The target is a Sel1 repeat family protein from Bradyrhizobium.

Target sequence: MRADSVSVARSAYARGDFVRAVRVLTPLALHGDPRAQAMLGFMYENGFGTPQAYEVASDLYCQAATAGNPFGQAMLGLMYDKGHGVPQDVVLAYKWLNLAAGRASPAQRSYYLRLRNAVASKMSTSQIAQGQALALNWAPGQF

Starting binder: KKKKKKKEKKEIEKLAEKLIKKLKKHKSSMSEEEKDDAGKEAAFLAYFMEELDADEEIIKRLIKANED

Computed backbone of the complex, before any changes:
Amino acid sequence: MRADSVSVARSAYARGDFVRAVRVLTPLALHGDPRAQAMLGFMYENGFGTPQAYEVASDLYCQAATAGNPFGQAMLGLMYDKGHGVPQDVVLAYKWLNLAAGRASPAQRSYYLRLRNAVASKMSTSQIAQGQALALNWAPGQF
Amino acid sequence: KKKKKKKEKKEIEKLAEKLIKKLKKHKSSMSEEEKDDAGKEAAFLAYFMEELDADEEIIKRLIKANED
Repeated sequence: MRADSVSVARSAYARGDFVRAVRVLTPLALHGDPRAQAMLGFMYENGFGTPQAYEVASDLYCQAATAGNPFGQAMLGLMYDKGHGVPQDVVLAYKWLNLAAGRASPAQRSYYLRLRNAVASKMSTSQIAQGQALALNWAPGQF
Repeated sequence: KKKKKKKEKKEIEKLAEKLIKKLKKHKSSMSEEEKDDAGKEAAFLAYFMEELDADEEIIKRLIKANED
């Protein structure tokens, strides 16, 4: 794996060469690079350089999320909120958005908290407690 | 290595500026799905700009435009 391979995919994306970005990202994601997994998940979710496939996107986001990638965690949370590629589950949506907010930079934390709070607005107090407990008991390398 | 990173940073920053302009000009007329897509793209670009040590001002403007 090349040290600059994710950067090649980012540059291809920036130029609109989505097919090349997907082609570069695929082997990196298969080898477990969380950055590649999160980016490729975004490509599949939106159909950029590949036919749109929510099931593929959610699986890639899940791999990135379990490795601690905050963008992957936030996107996985939204997939659970909408039931895209996974059965809808607001408790899991809350869990992953909460984890994303905790790992995000200050600049992105407010956005991830807004997403979490929007999900929370349709949850019971018991469901929120469940999501909080799942986040508190989480460590990298596990679901 | 530095030249590639600087070029990559500039490319991503151009995408961010384009999204900022779209949000500032058109957000009030966007559908809910369009707003959701723009928000996810904003988060995507912000994440990668932070990894590249891009101009923090562009990152802040992008996040603000998305929140408004």

Every structure and every effect on binding here comes from computation, not from experiment.

## Positions 51 and 67

The first mutant gives the binder lysine in place of Glu51 and aspartate in place of Glu67. Glu51 forms a salt bridge with target Arg10, while Glu67 hydrogen-bonds to target Ser110 and rests against Arg114. With these swaps, the binder's predicted hold is about unchanged, and the starting design remains the incumbent. Lys51 finds no steady partner, but Asp67 pairs with Arg114, so one salt bridge may offset the other.

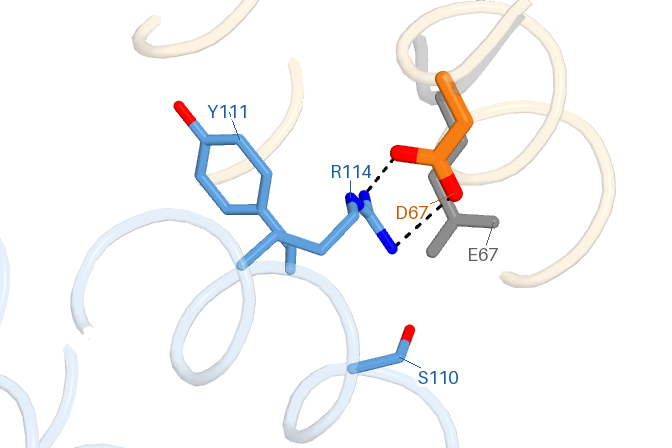
Aspartate in place of Glu67 near target Ser110, Tyr111 and Arg114, with the old side chain gray, the new one orange and target residues blue. Throughout, dashed lines are the polar contacts of just the one model drawn; the text follows the consensus of the predictions, so the two can differ.

## Position 47

Next is methionine in place of Tyr47, which hydrogen-bonds to target Asn69 and packs against Phe71. Introduced into the binder, it improves predicted affinity, and this mutant becomes the incumbent. Met47 keeps only the Phe71 contact, while binder Glu8, Lys40 and Glu51 gain contacts. A flexible, nonpolar side chain may let the helix settle better.

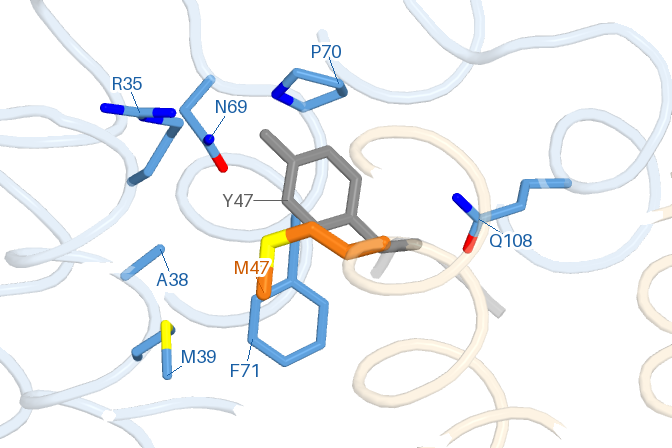
Methionine in place of Tyr47, near target Asn69 and Phe71.

## Positions 15 and 48

This mutant has threonine in place of Leu15, which sits against target Tyr13, and proline in place of Phe48, which meets target Arg10, Tyr13 and Met39. Once both are in, the binder is predicted to bind far more loosely. No reliable bound arrangement emerges. Proline probably disrupts the second helix, though threonine's smaller nonpolar surface could also contribute.

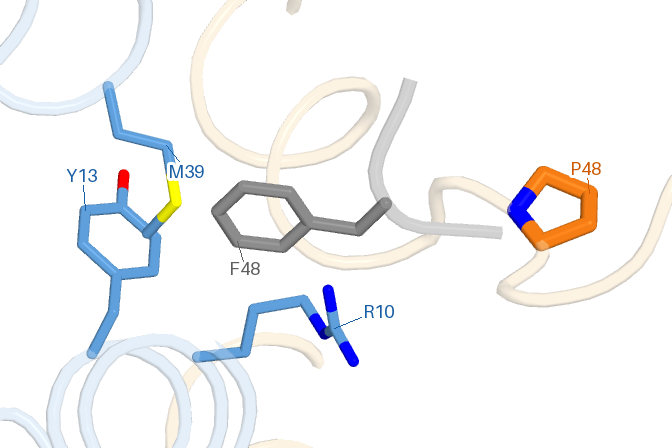
Proline in place of Phe48, overlaid on the incumbent's pose near target Arg10, Tyr13 and Met39.

## Position 8

Now try alanine in place of Glu8, a first-helix residue that hydrogen-bonds to target Ser7 and forms a salt bridge with Arg10. What this produces is weaker predicted binding, so the incumbent stays. Ala8 merely packs against target Ser11. Losing the polar contacts is a plausible cost, at least with these neighbors.

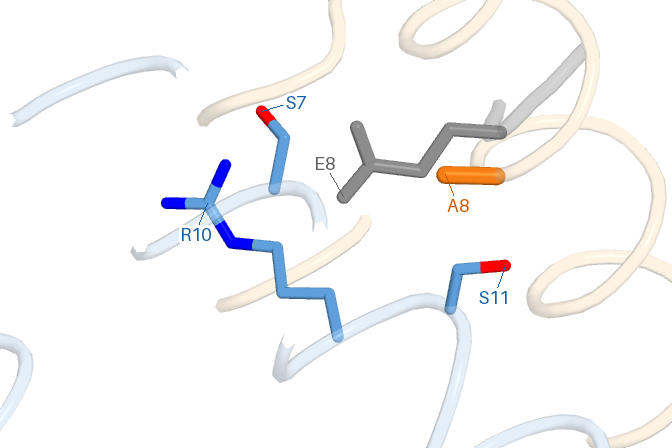
Alanine in place of Glu8, near target Ser7, Arg10 and Ser11.

## Positions 45 and 47

Here we have arginine in place of Leu45, which grazes target Tyr13, and glutamine in place of Met47, which lies against target Phe71. The pair is predicted to impair binding severely. The model cannot place the binder with confidence. Both swaps make a nonpolar position polar, and either could upset packing.

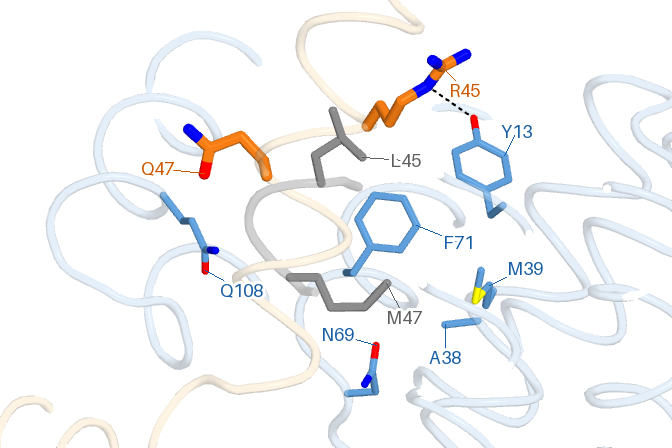
Arginine in place of Leu45 and glutamine in place of Met47, near target Tyr13 and Phe71.

## Positions 45 and 50

Take glutamate in place of Leu45, at the edge of target Tyr13, and methionine in place of Glu50, which hydrogen-bonds to target Ser105 and Gln108. With these, the predicted hold loosens drastically. Again the docking is uncertain. Leu45 may tolerate neither charge, but methionine also cannot replace Glu50's hydrogen bonds, so the cause stays open.

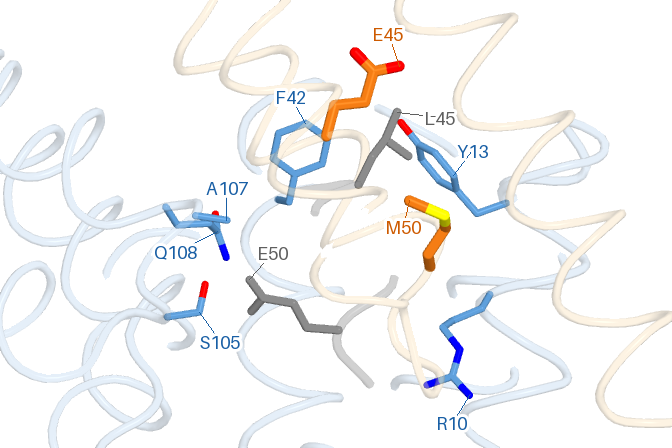
Glutamate in place of Leu45 and methionine in place of Glu50, overlaid on the incumbent's pose near target Tyr13, Ser105 and Gln108.

## Position 11

The swap is aspartate in place of Glu11, which hydrogen-bonds to target Ser11. Introduced into the binder, it roughly conserves predicted affinity, and the incumbent stays. The shorter Asp11 loses that bond and only brushes target Ala14, against which binder Ile12 now packs. The bond seems to be worth little.

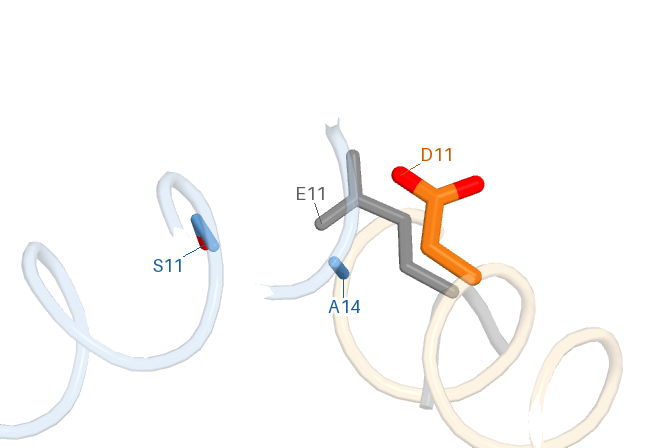
Aspartate in place of Glu11, near target Ser11 and Ala14.

## Positions 1 and 67

This mutant carries serine in place of Lys1, which barely reaches target Asp4, and valine in place of Glu67, which hydrogen-bonds to target Ser110. Once both are in, the binder is predicted to bind more tightly, making this the incumbent. Ser1 has no steady contact. Val67 packs against target Tyr111 and Arg114 and makes a backbone hydrogen bond with the latter, while binder Ile63 meets target Ala107 and Gln108. Closer nonpolar packing by the third helix is the likelier explanation, though neither swap is tested alone.

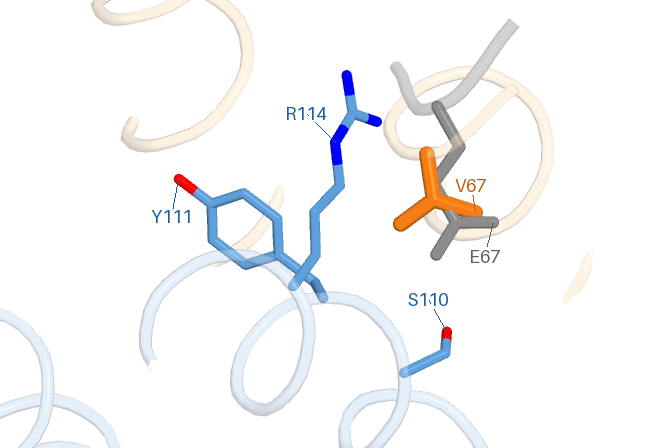
Valine in place of Glu67, near target Ser110, Tyr111 and Arg114.

## Positions 52 and 67

Consider tyrosine in place of Leu52, which packs against target Arg10, and glutamine in place of Val67, which packs against target Tyr111 and Arg114. What they produce is much weaker predicted binding. Tyr52 adds a hydrogen bond to Arg10, but binder Glu8 loses its salt bridge there, and Gln67 only skims target Ser110 and Arg114. Either loss could be responsible.

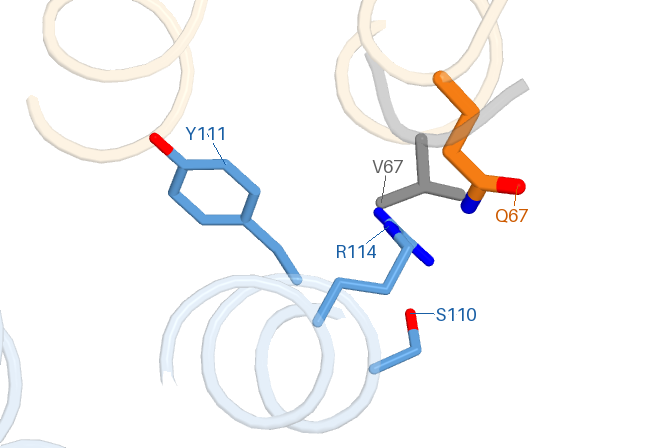
Glutamine in place of Val67, near target Ser110, Tyr111 and Arg114.

## Positions 8 and 12

Alanine in place of Glu8, the partner of target Ser7 and Arg10, now comes with valine in place of Ile12, which lightly touches target Arg10 and Ala14. Together they probably make little difference to predicted binding, and the incumbent stays. Ala8 packs against target Ser7 and Ser11, binder Glu11 against target Arg15, and binder Glu51 against Arg10. These contacts may compensate, so Glu8's value appears to depend on context.

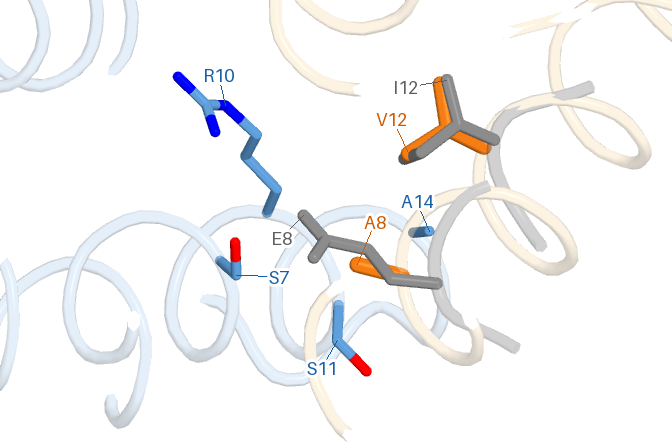
Alanine in place of Glu8 and valine in place of Ile12, near target Ser7, Arg10, Ser11 and Ala14.

## Positions 11 and 44

Next come methionine in place of Glu11, bonded to target Ser11, and histidine in place of Phe44, which nestles among target Tyr13, Met39, Phe42 and Phe71. With both, the predicted hold is essentially unchanged, so neither is kept. Met11 packs against target Ala14 and Arg15, and His44 retains the aromatic neighbors but loses Met39. A flat ring may suffice here, or methionine may mask a loss.

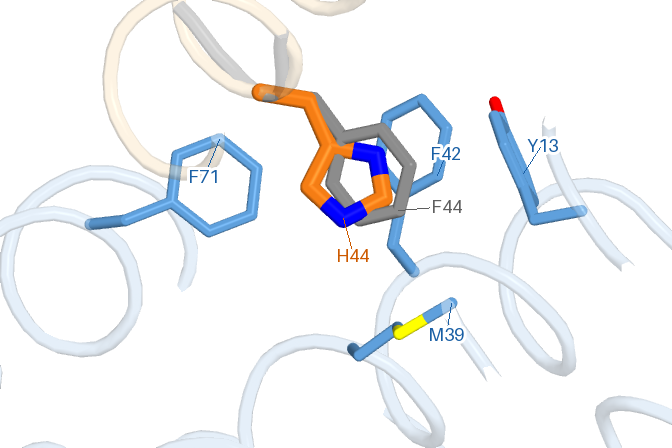
Histidine in place of Phe44, among target Tyr13, Met39, Phe42 and Phe71.

## Position 50

Now the binder gets arginine in place of Glu50, the hydrogen-bond partner of target Ser105 and Gln108. Introduced alone, it badly compromises predicted affinity. Arg50 packs against Ser105 without either bond, and binder Phe48 and Leu52 lose contacts with target Tyr13 and Arg10, respectively. The site seems to need a hydrogen-bond acceptor, which neither arginine nor the earlier methionine supplies well.

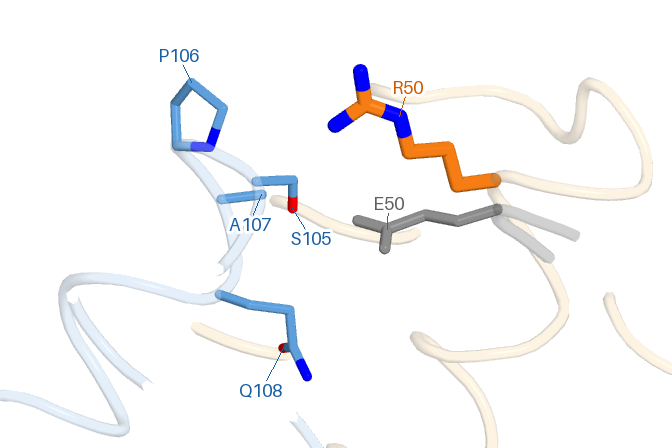
Arginine in place of Glu50, near target Ser105 and Gln108.

## Positions 12 and 63

This mutant has leucine in place of Ile12, marginally touching target Arg10 and Ala14, and methionine in place of Ile63, which rests on target Ala107 and Gln108. Once they are in, the binder is expected to bind more loosely, and the incumbent stays. Leu12 remains marginal, Met63 additionally reaches target Tyr111, and binder Phe48 loses target Tyr13. The contacts give no clear explanation.

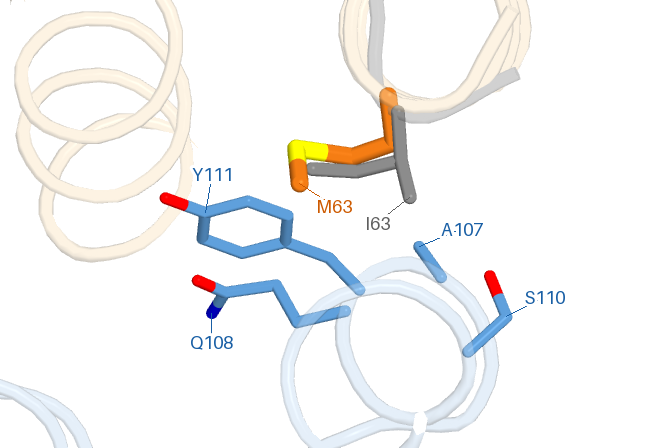
Methionine in place of Ile63, near target Ala107, Gln108 and Tyr111.

## Positions 52 and 68

Tyrosine in place of Leu52, against target Arg10, is paired with tryptophan in place of Asp68, which grazes target Arg114. What results is far weaker predicted binding. Each ring keeps its predecessor's contact, but binder Glu8 loses its salt bridge to Arg10, and binder Glu50 its packing against target Gln108. Both Tyr52 mutants break that bridge, which suggests crowding around Arg10 without proving it.

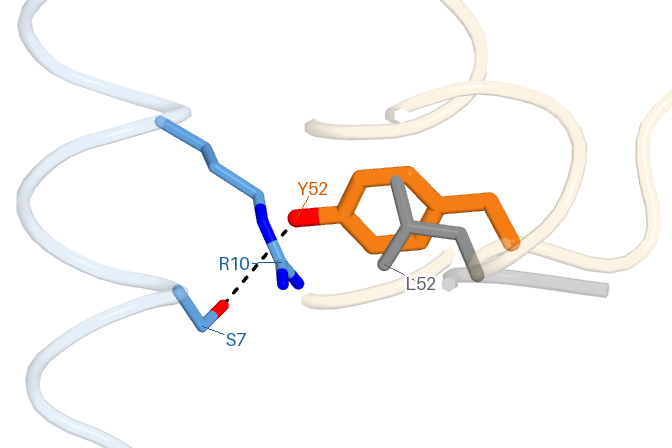
Tyrosine in place of Leu52, near target Ser7 and Arg10.

## Position 4

Try glutamate in place of Lys4, a first-helix residue with no steady target contact. The swap probably makes no difference to predicted binding, and it is not kept. Glu4 finds no partner either, so the charge is presumably too remote to matter.

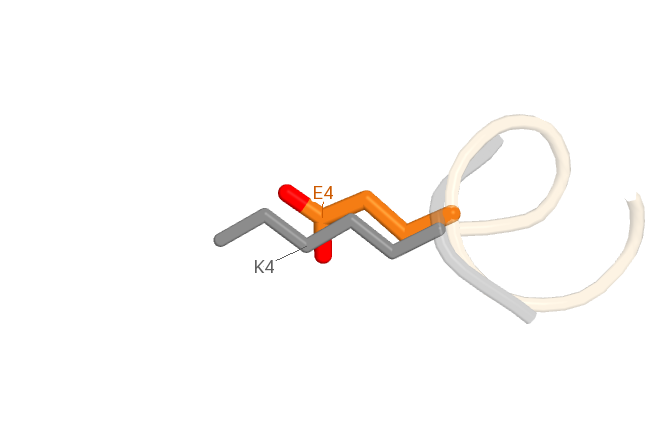
Glutamate in place of Lys4, with no target residue close enough to draw.

## Positions 12 and 46

Here leucine in place of Ile12, on the fringe of target Arg10 and Ala14, accompanies methionine in place of Ala46, which packs against target Gln108. With these, the predicted hold loosens sharply. Met46 still meets Gln108, but binder Glu50 loses its hydrogen bond there, and binder Phe48 again loses target Tyr13. Methionine may be too bulky, although Leu12, still barely in contact, could share the blame.

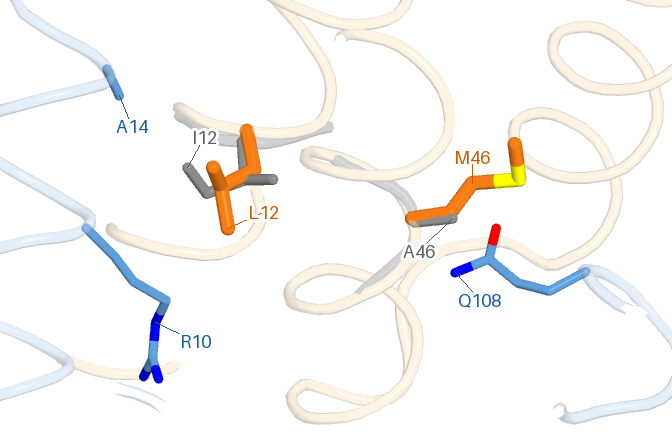
Methionine in place of Ala46 and leucine in place of Ile12, near target Arg10, Ala14 and Gln108.

## Positions 48 and 59

Take leucine in place of Phe48, which contacts target Arg10, Tyr13 and Met39, and leucine in place of Ile59, which just brushes target Ala107. Introduced together, they improve predicted affinity, and this mutant becomes the incumbent. Leu48 keeps only Arg10, Leu59 packs against Ala107, and binder Met47 gains target Ala38. The helices may seat better, and leucine favors a helix where proline does not, but neither swap can be credited separately.

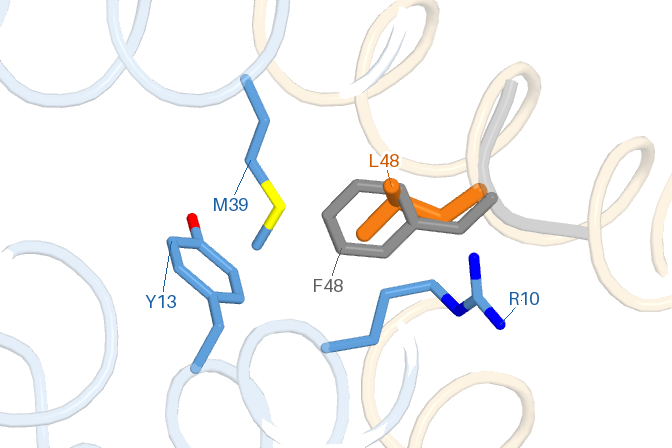
Leucine in place of Phe48, near target Arg10, Tyr13 and Met39.

## Position 12

The swap is valine in place of Ile12, which now packs against target Arg10. Once it is in, the binder is predicted to bind about as before, so the incumbent stays. Val12 only grazes target Ala14, suggesting that the Arg10 contact contributes little.

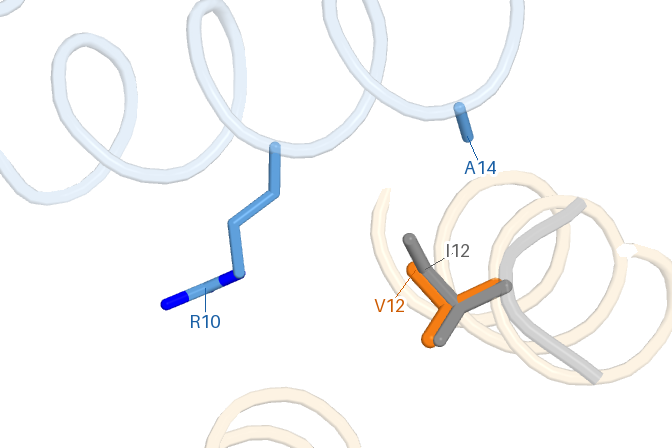
Valine in place of Ile12, near target Arg10 and Ala14.

## What the target wants

The best design overall carries Ser1, Met47, Leu48, Leu59 and Val67. It has a confidently modelled interface and is predicted to bind far better than the start.

Final binder: SKKKKKKEKKEIEKLAEKLIKKLKKHKSSMSEEEKDDAGKEAAFLAMLMEELDADEEILKRLIKANVD

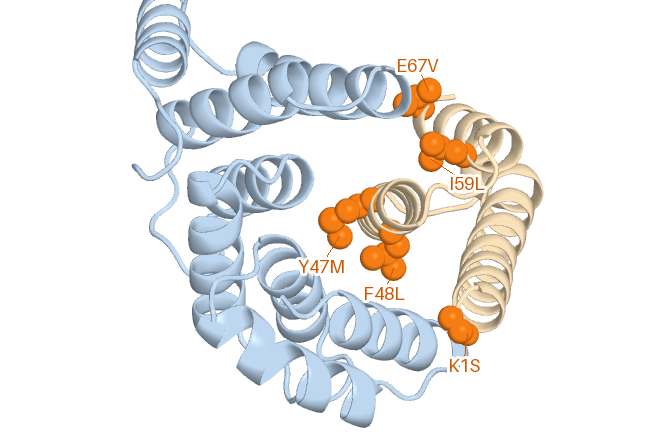
The final complex, with the target pale blue, the binder pale orange and side chains that differ from the start as orange spheres.

The predictions favor a nonpolar center on the binder's second helix: a ring at 44 among target Tyr13, Met39, Phe42 and Phe71, methionine at 47 against target Ala38 and Phe71, and leucine at 48 against target Arg10. On the third helix, they favor aliphatic residues at 59, 63 and 67 along target Ala107, Gln108 and Tyr111.

Around that center, the best-supported polar residue is binder Glu50, bonded to target Ser105 and Gln108. Binder Glu8 and Glu51 pair with target Arg10, though each can be lost in some combination. Binder Asp36 and Lys40 pair with target Lys82 and Glu45, respectively, and binder Gly39 and Ala43 lie against target Tyr111, but none of these is varied. Binder positions 4 and 11 look tolerant.

The predictions argue against arginine at 50 and, from paired swaps only, against charge at 45, proline at 48, bulk at 46, tyrosine at 52 and leucine at 12.